# Fitting a nanobody to a BON domain surface

How can a binder cover exposed hydrocarbon while also accommodating polar and charged neighbours? This site on a BON domain-containing protein from Chitinophagaceae poses that problem: a helix bearing leucine, methionine and amide side chains lies beside a loop and strand rich in lysine. All structures and binding effects described here come from computational prediction, not laboratory measurement.

Target sequence: MNVLRFKFSLPALLILLFSFQIQSCKQKNNDGEIQTAIATKTQTDPSFAGVNATVKDGIVTLTGQCNDAPCKTNAEQAVKDIKGVKKVVNNITVAPVVVTADDPLKASVNQTLANYQGVQADVQDGVVTLRGEIKKDRLQQLMMDLNALKPKKIDNQLVIK

Starting nanobody: QVQLQESGGGLVQAGGSLRLSCTASGRTISNYSMGWFRQAPGKDREFVAAILGPLDLTDNAGSVKGRFTISRDNAKNTVYLQMNSLKPEDTAVYYCAATENEVMYNPEAYDYWGQGTQVTVSS

Predicted starting complex, target first:
Amino acid sequence: MNVLRFKFSLPALLILLFSFQIQSCKQKNNDGEIQTAIATKTQTDPSFAGVNATVKDGIVTLTGQCNDAPCKTNAEQAVKDIKGVKKVVNNITVAPVVVTADDPLKASVNQTLANYQGVQADVQDGVVTLRGEIKKDRLQQLMMDLNALKPKKIDNQLVIK
Amino acid sequence: QVQLQESGGGLVQAGGSLRLSCTASGRTISNYSMGWFRQAPGKDREFVAAILGPLDLTDNAGSVKGRFTISRDNAKNTVYLQMNSLKPEDTAVYYCAATENEVMYNPEAYDYWGQGTQVTVSS
Repeated sequence: MNVLRFKFSLPALLILLFSFQIQSCKQKNNDGEIQTAIATKTQTDPSFAGVNATVKDGIVTLTGQCNDAPCKTNAEQAVKDIKGVKKVVNNITVAPVVVTADDPLKASVNQTLANYQGVQADVQDGVVTLRGEIKKDRLQQLMMDLNALKPKKIDNQLVIK
Repeated sequence: QVQLQESGGGLVQAGGSLRLSCTASGRTISNYSMGWFRQAPGKDREFVAAILGPLDLTDNAGSVKGRFTISRDNAKNTVYLQMNSLKPEDTAVYYCAATENEVMYNPEAYDYWGQGTQVTVSS
């Protein structure tokens, strides 16, 4: 269920996080300015990826998901530094990115393939899957280069040209 | 489903030669990658030589380069390791390994293993 799916007939909502309701405020607080500052930080700081904020009466409530605990802590600290923020309620959940055994292999395969135009690879669970095209006289060297990385398997789907 | 049996190991003096054989049964191995690995007491299993199937590219570990040669006889479903100029440090149990994968060096990539044959090189 998505509360934001009800249709606005107004294309003027392009800048909308949920801005229309703010204009009815009879407020002396800086909620609008705080929201703008958060939006600016979200656009300029990739550490805010996956983080949402709502502001009421100087209280900023953070929600969403971070990849690690420093991301959650950094988001709270960055919002605390915004003028007018009185309190931060940090409801961000941490869902760690699982670093797989594939990460070093992926990096080495990508580096190797820089020398092989037209060849792409996917790496999953130690399996290197090759796609694209290669000249016959380049295939032997490619297979030796990839074998030097000690994959569990090479799934060769290349087309020989 | 592939069974591998090594033979040809034994005791040899330094400078001597041995030829190891690995005969496969259950399936034809002509398109398989085949490898020889060895393990000395207290050491990890190490790569010795391999034939990458089906391309039949070969490579040897640096420690045996120029001394050991891997070859394959598809008619006999057999892989050989010719070991020349043997040294006491070549003493180990030698294992034949096979896989349908196009991999060479990584022992974890091999699905089938022989029981091993002892090579002992005396000084």

Numbering runs sequentially along each chain, without an antibody scheme. Residues named here belong to the binder up to position 123 and to the target above that. Each variant is compared with the parent sequence, the best design so far.

## CDR3 and its neighbours

Binder N101 rests against target K153, and Y105 against N147, A148 and K150. What is the call on N101→L/Y105→R: keep, cut or indifferent?

Prediction: Cut; modelled binding worsens, with no reliable placement on the target. Arginine near K150 may be repelled, though either substitution could be responsible.

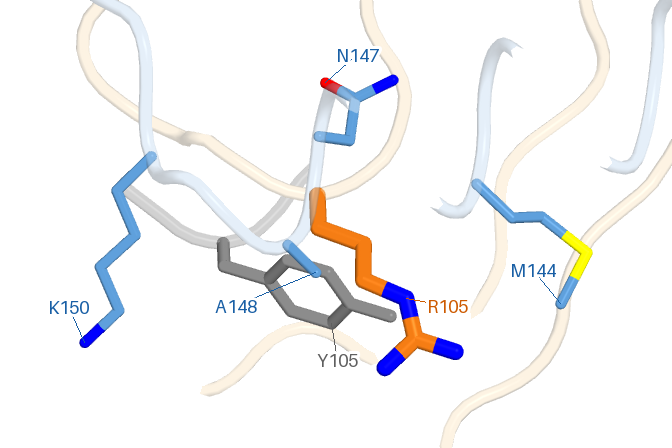
Y105→R beside target M144, N147, A148 and K150, with the old side chain gray, the new one orange and target residues blue. Dashes in these pictures mark polar contacts in a single prediction; the discussion ignores those that don't recur across predictions.

Binder L52 grazes target M143 and N147, while V103 lies against K153. Should L52→Y/V103→R be avoided?

Prediction: Yes, expected binding drops. The bound arrangement is uncertain, but an added positive charge among lysines is a plausible cost.

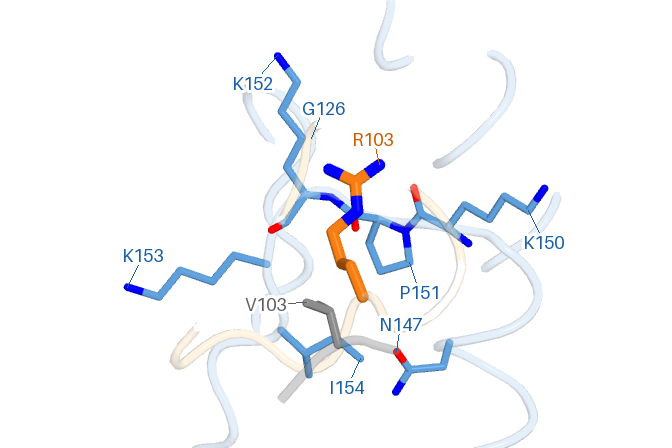
V103→R, overlaid on the parent's pose, near target N147 and K150 through I154.

Binder N101 contacts target K153, while E102 touches M143 and hydrogen-bonds through its backbone to N147. Does N101→S/E102→W improve, impair or maintain binding?

Prediction: It likely improves binding, and this variant becomes the parent sequence. W102 keeps the earlier contacts, reaches L139, I154 and N156, and forms a backbone-to-backbone hydrogen bond with I154. S101 also bonds to the I154 backbone. Elsewhere, binder D111 gains a salt bridge to K153, L52 replaces L55 against M143, and Y105 leaves A148 and K150. The broad indole probably suits this hydrophobic patch better than a carboxylate, although serine may share the credit.

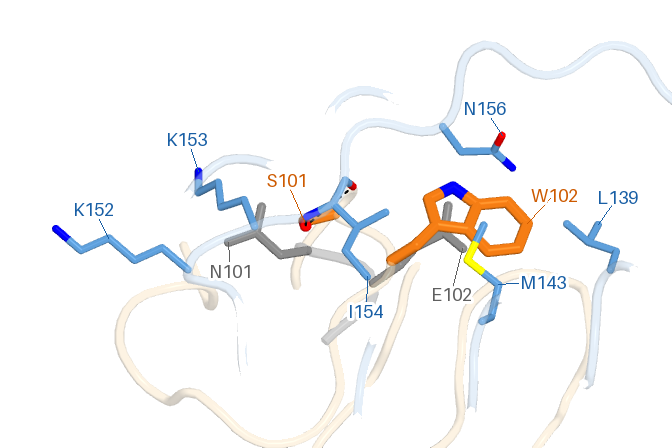
N101→S/E102→W among target L139, M143, K153, I154 and N156.

## The helix face and its borders

Binder L57 sits against target Q140 and M144, while A109 only brushes K152 and K153. Is binding better after L57→W/A109→I, or not?

Prediction: Not better; it is computed to be far worse. No convincing complex emerges, perhaps because one or both larger side chains crowd the interface.

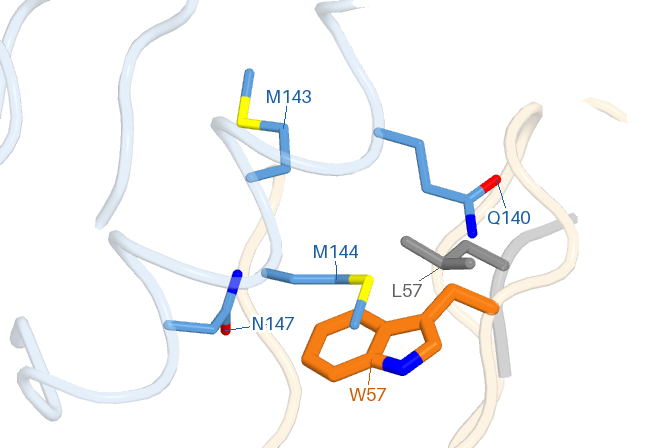
L57→W beside target Q140, M143, M144 and N147.

Binder M104 covers target M144 and N147, with a hydrogen bond from its backbone to N147, which Y105 also touches. Should I expect M104→S/Y105→H to boost binding?

Prediction: No, expect a steep decline, with no dependable binding position. Serine probably cannot replace methionine's long nonpolar reach across the helix, though histidine may contribute.

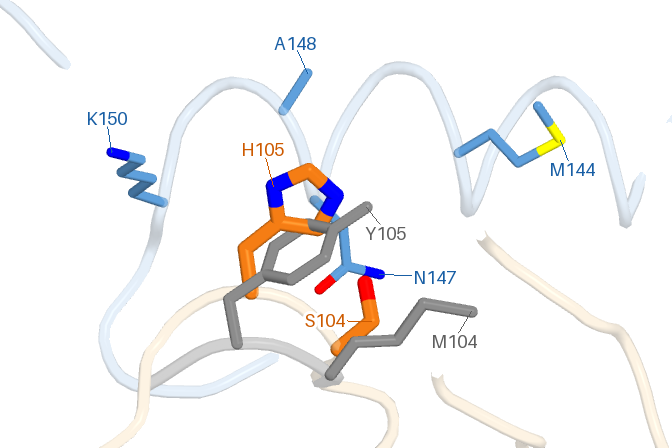
M104→S/Y105→H near target M144, N147, A148 and K150.

Binder L52 now meets target M143, while S101 touches K153 and bonds to the I154 backbone. Would L52→F/S101→G be a gain or a loss?

Prediction: A large predicted loss, leaving the docking unresolved. Glycine removes a hydroxyl and may loosen CDR3, while a rigid ring may fit poorly at position 52.

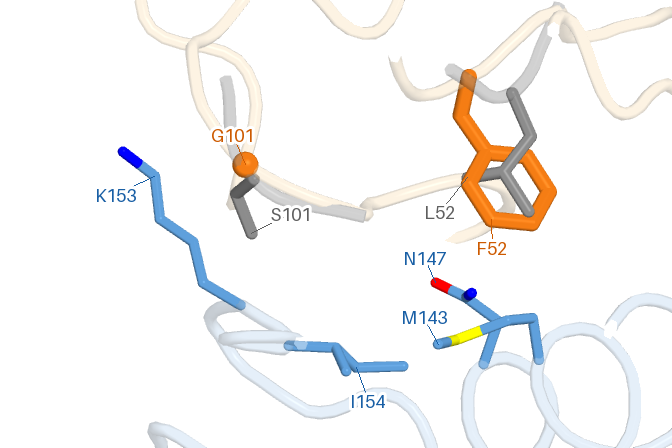
L52→F/S101→G with target M143, N147, K153 and I154.

Binder L55 leans on target L139, and S101 engages K153 and I154. Is L55→K/S101→G one to keep, cut or treat as indifferent?

Prediction: Cut; computed binding worsens sharply and the placement is unreliable. The repeated glycine is a suspect, but so is a charge next to hydrophobic L139.

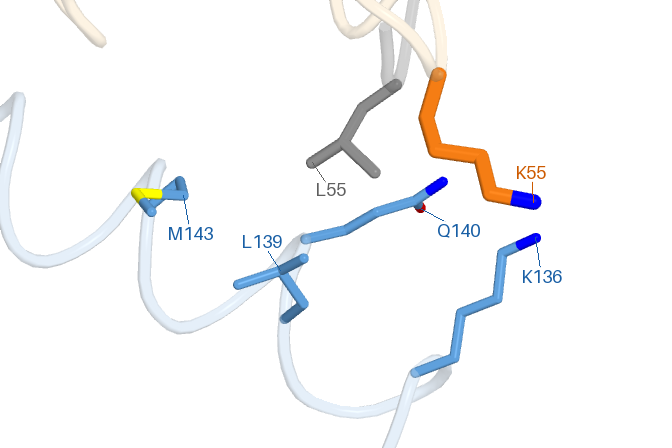
L55→K, overlaid on the parent's pose, near target K136, L139, Q140 and M143.

## The lysine-rich loop

Binder Y105 contacts target N147, while N106 sits lightly against P151 and K152. Should Y105→L/N106→D be avoided?

Prediction: Yes, predicted binding drops. L105 still meets N147, and D106 only skims K150 and P151, forming no salt bridge. These similar contacts do not explain the decline.

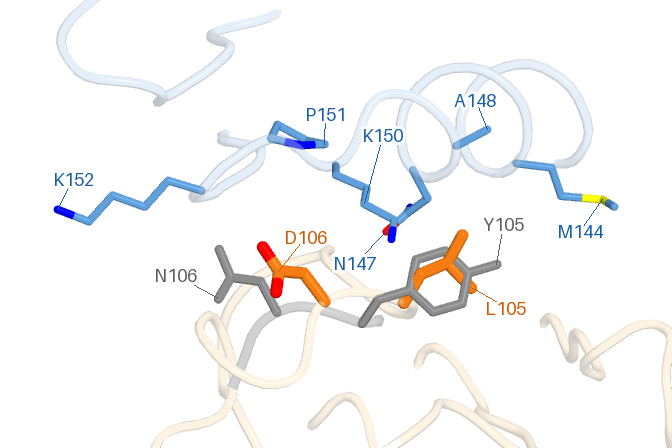
Y105→L/N106→D beside target N147, K150, P151 and K152.

Binder A109 brushes target K152 and K153, and D111 pairs its charge with K153. Does A109→D/D111→N improve, impair or maintain binding?

Prediction: It likely impairs binding severely, and no clear bound arrangement remains. Neutralizing position 111 removes its charge pairing, and aspartate at 109 may be badly placed to compensate.

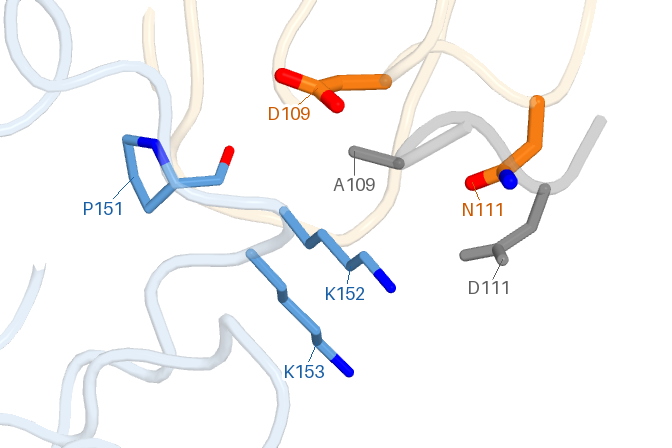
A109→D/D111→N near target P151, K152 and K153.

## The leucine and methionine patch

In CDR2, binder L55 touches target L139, and L57 touches Q140 and M144. Is binding better after L55→A/L57→Y, or not?

Prediction: Better, as modelled, and both substitutions join the parent sequence. A55 makes no lasting contact, while Y57 lies against L139 and Q140. The smaller residue may leave room for tyrosine to take over at L139, but their effects cannot be separated.

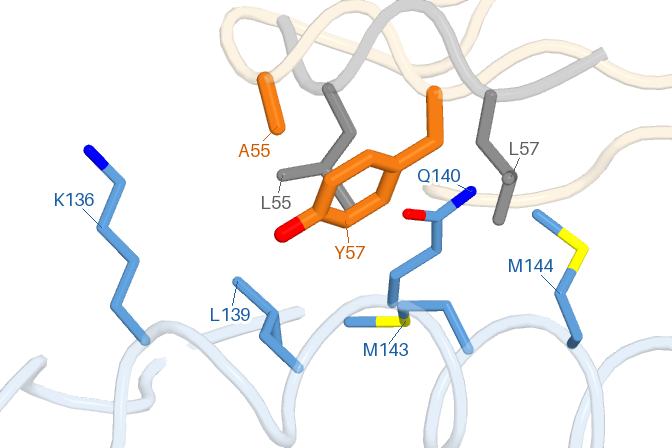
L55→A/L57→Y beside target K136, L139, Q140, M143 and M144.

Binder W102 spans target L139, M143, I154 and N156, and D111 retains its salt bridge to K153. Should I expect W102→D/D111→W to boost binding?

Prediction: No, expect a large decline and an uncertain placement. A short, charged side chain probably leaves the hydrophobic patch uncovered, and tryptophan at 111 cannot form a salt bridge.

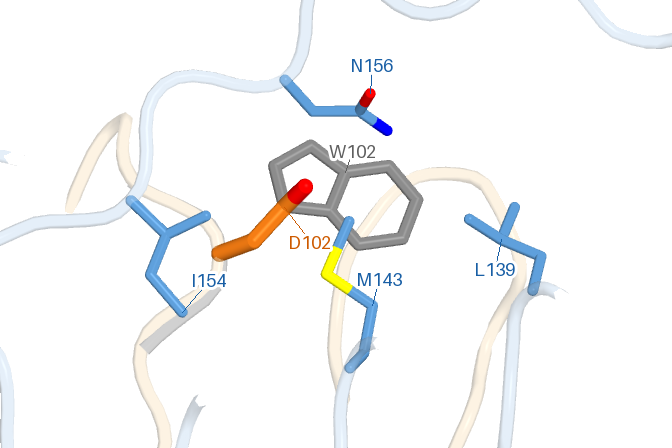
W102→D, overlaid on the parent's pose, with target L139, M143, I154 and N156.

Binder Y57 contacts target L139 and Q140, while W102 reaches from L139 and M143 across to I154 and N156. Would Y57→F/W102→F be a gain or a loss?

Prediction: A large computed loss, without a trustworthy complex. Aromatic character alone seems insufficient; the indole's size, the tyrosine hydroxyl or both may matter.

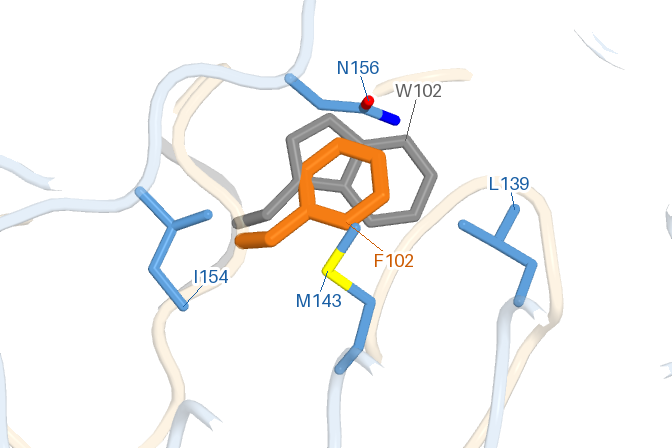
W102→F with target L139, M143, I154 and N156.

Binder L52 again only grazes target M143 and N147, while M104 rests on M144 and N147. What is the call on L52→M/M104→T: keep, cut or indifferent?

Prediction: Cut; expected binding falls steeply and the docking is unsettled. Short, branched threonine may fail to reach the surface that methionine covers, though position 52 could also matter.

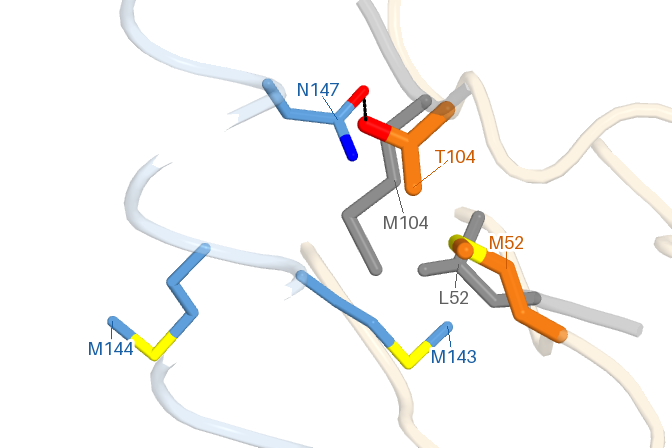
L52→M/M104→T near target M143, M144 and N147.

Binder T58 has no consistent target contact, whereas M104 meets M144 and N147. Should T58→W/M104→S be avoided?

Prediction: Yes, modelled binding drops greatly, with no well-defined complex. Every variant that shortens M104 fares badly, which suggests its reach matters, although none changes it alone.

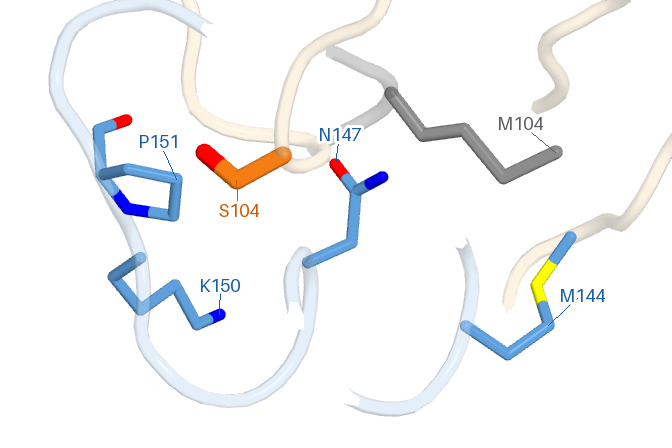
M104→S, overlaid on the parent's pose, near target M144, N147, K150 and P151.

## The strand edge and adjoining loop

Binder P54 makes no lasting target contact, and V103 lies against K153 and I154. Does P54→N/V103→T improve, impair or maintain binding?

Prediction: It likely improves binding greatly, and this variant becomes the parent sequence. T103 stays against K153 and hydrogen-bonds to the I154 backbone, while N54 finds no steady partner. Binder Y105 regains K150, and N106 settles against K152, bonding to its backbone instead of that of P151. The S101 hydrogen bond and D111 salt bridge disappear, so neither seems indispensable. Threonine plausibly helps by offering the strand a hydroxyl while keeping valine's shape, though N54 could act indirectly.

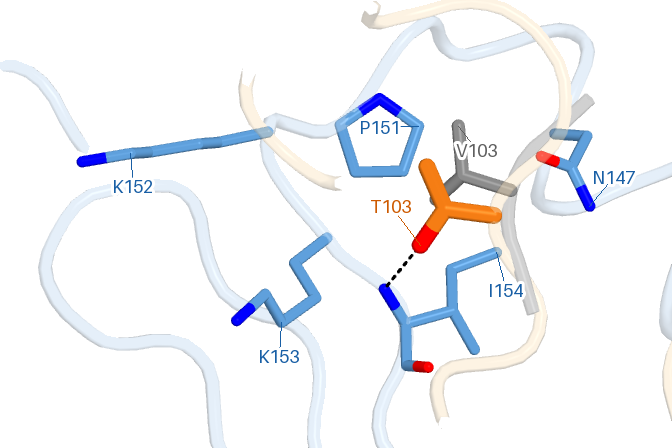
V103→T beside target N147, P151, K152, K153 and I154.

Binder Y105 touches target N147 and K150, and A109 now rests on K153. Is binding better after Y105→E/A109→W, or not?

Prediction: Not better; predicted binding is far worse, with no reliable placement. Nearby lysines apparently do not guarantee that an acid helps. Losing the tyrosine ring or crowding position 109 could explain the result.

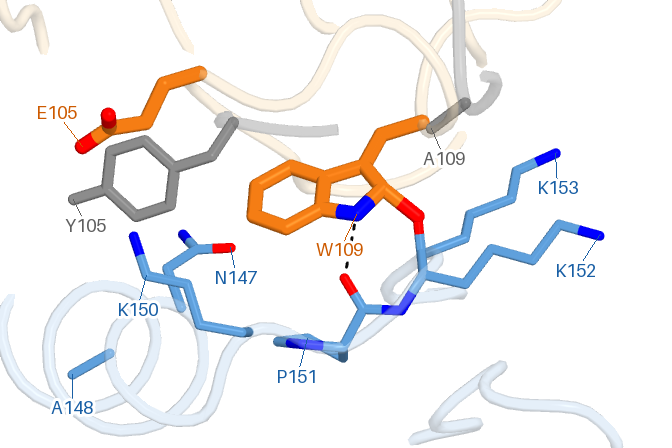
Y105→E/A109→W near target N147, A148 and K150 through K153.

## The whole interface

The best design carries P54→N/L55→A/L57→Y/N101→S/E102→W/V103→T. It is predicted to bind far better than the starting nanobody, and its interface is modelled with confidence.

Final sequence: QVQLQESGGGLVQAGGSLRLSCTASGRTISNYSMGWFRQAPGKDREFVAAILGNADYTDNAGSVKGRFTISRDNAKNTVYLQMNSLKPEDTAVYYCAATESWTMYNPEAYDYWGQGTQVTVSS

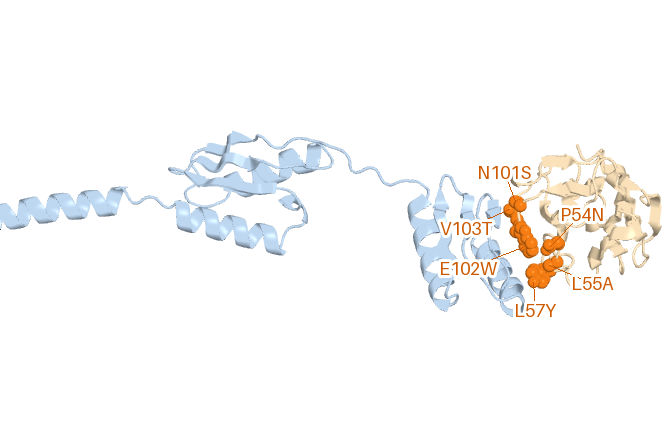
The final complex, with the target pale blue, the binder pale orange and side chains that differ from the start as orange spheres.

What does this target want from a binder?

The predictions favor an interface carried by CDR3, combining hydrophobic coverage with hydrogen bonds to the target's backbone. Binder position 102 suits a large aromatic, with tryptophan spanning L139, M143, I154 and N156. Position 104 suits methionine's long, flexible chain over M144 and N147, and both positions bond to N147 through their backbones. Compact polar residues, T103 and N106, engage the backbones of I154 and K152, while the small S101 and A109 fit against K153. Tyrosines flank this core: Y57 on L139, Q140 and M144, and Y105 on N147 and K150.

The predictions disfavor variants that shrink W102 or M104, put glycine at 101, replace Y105, enlarge A109 or introduce charges of either sign at the interface. Because the substitutions come in pairs, each preference at a single position remains an inference.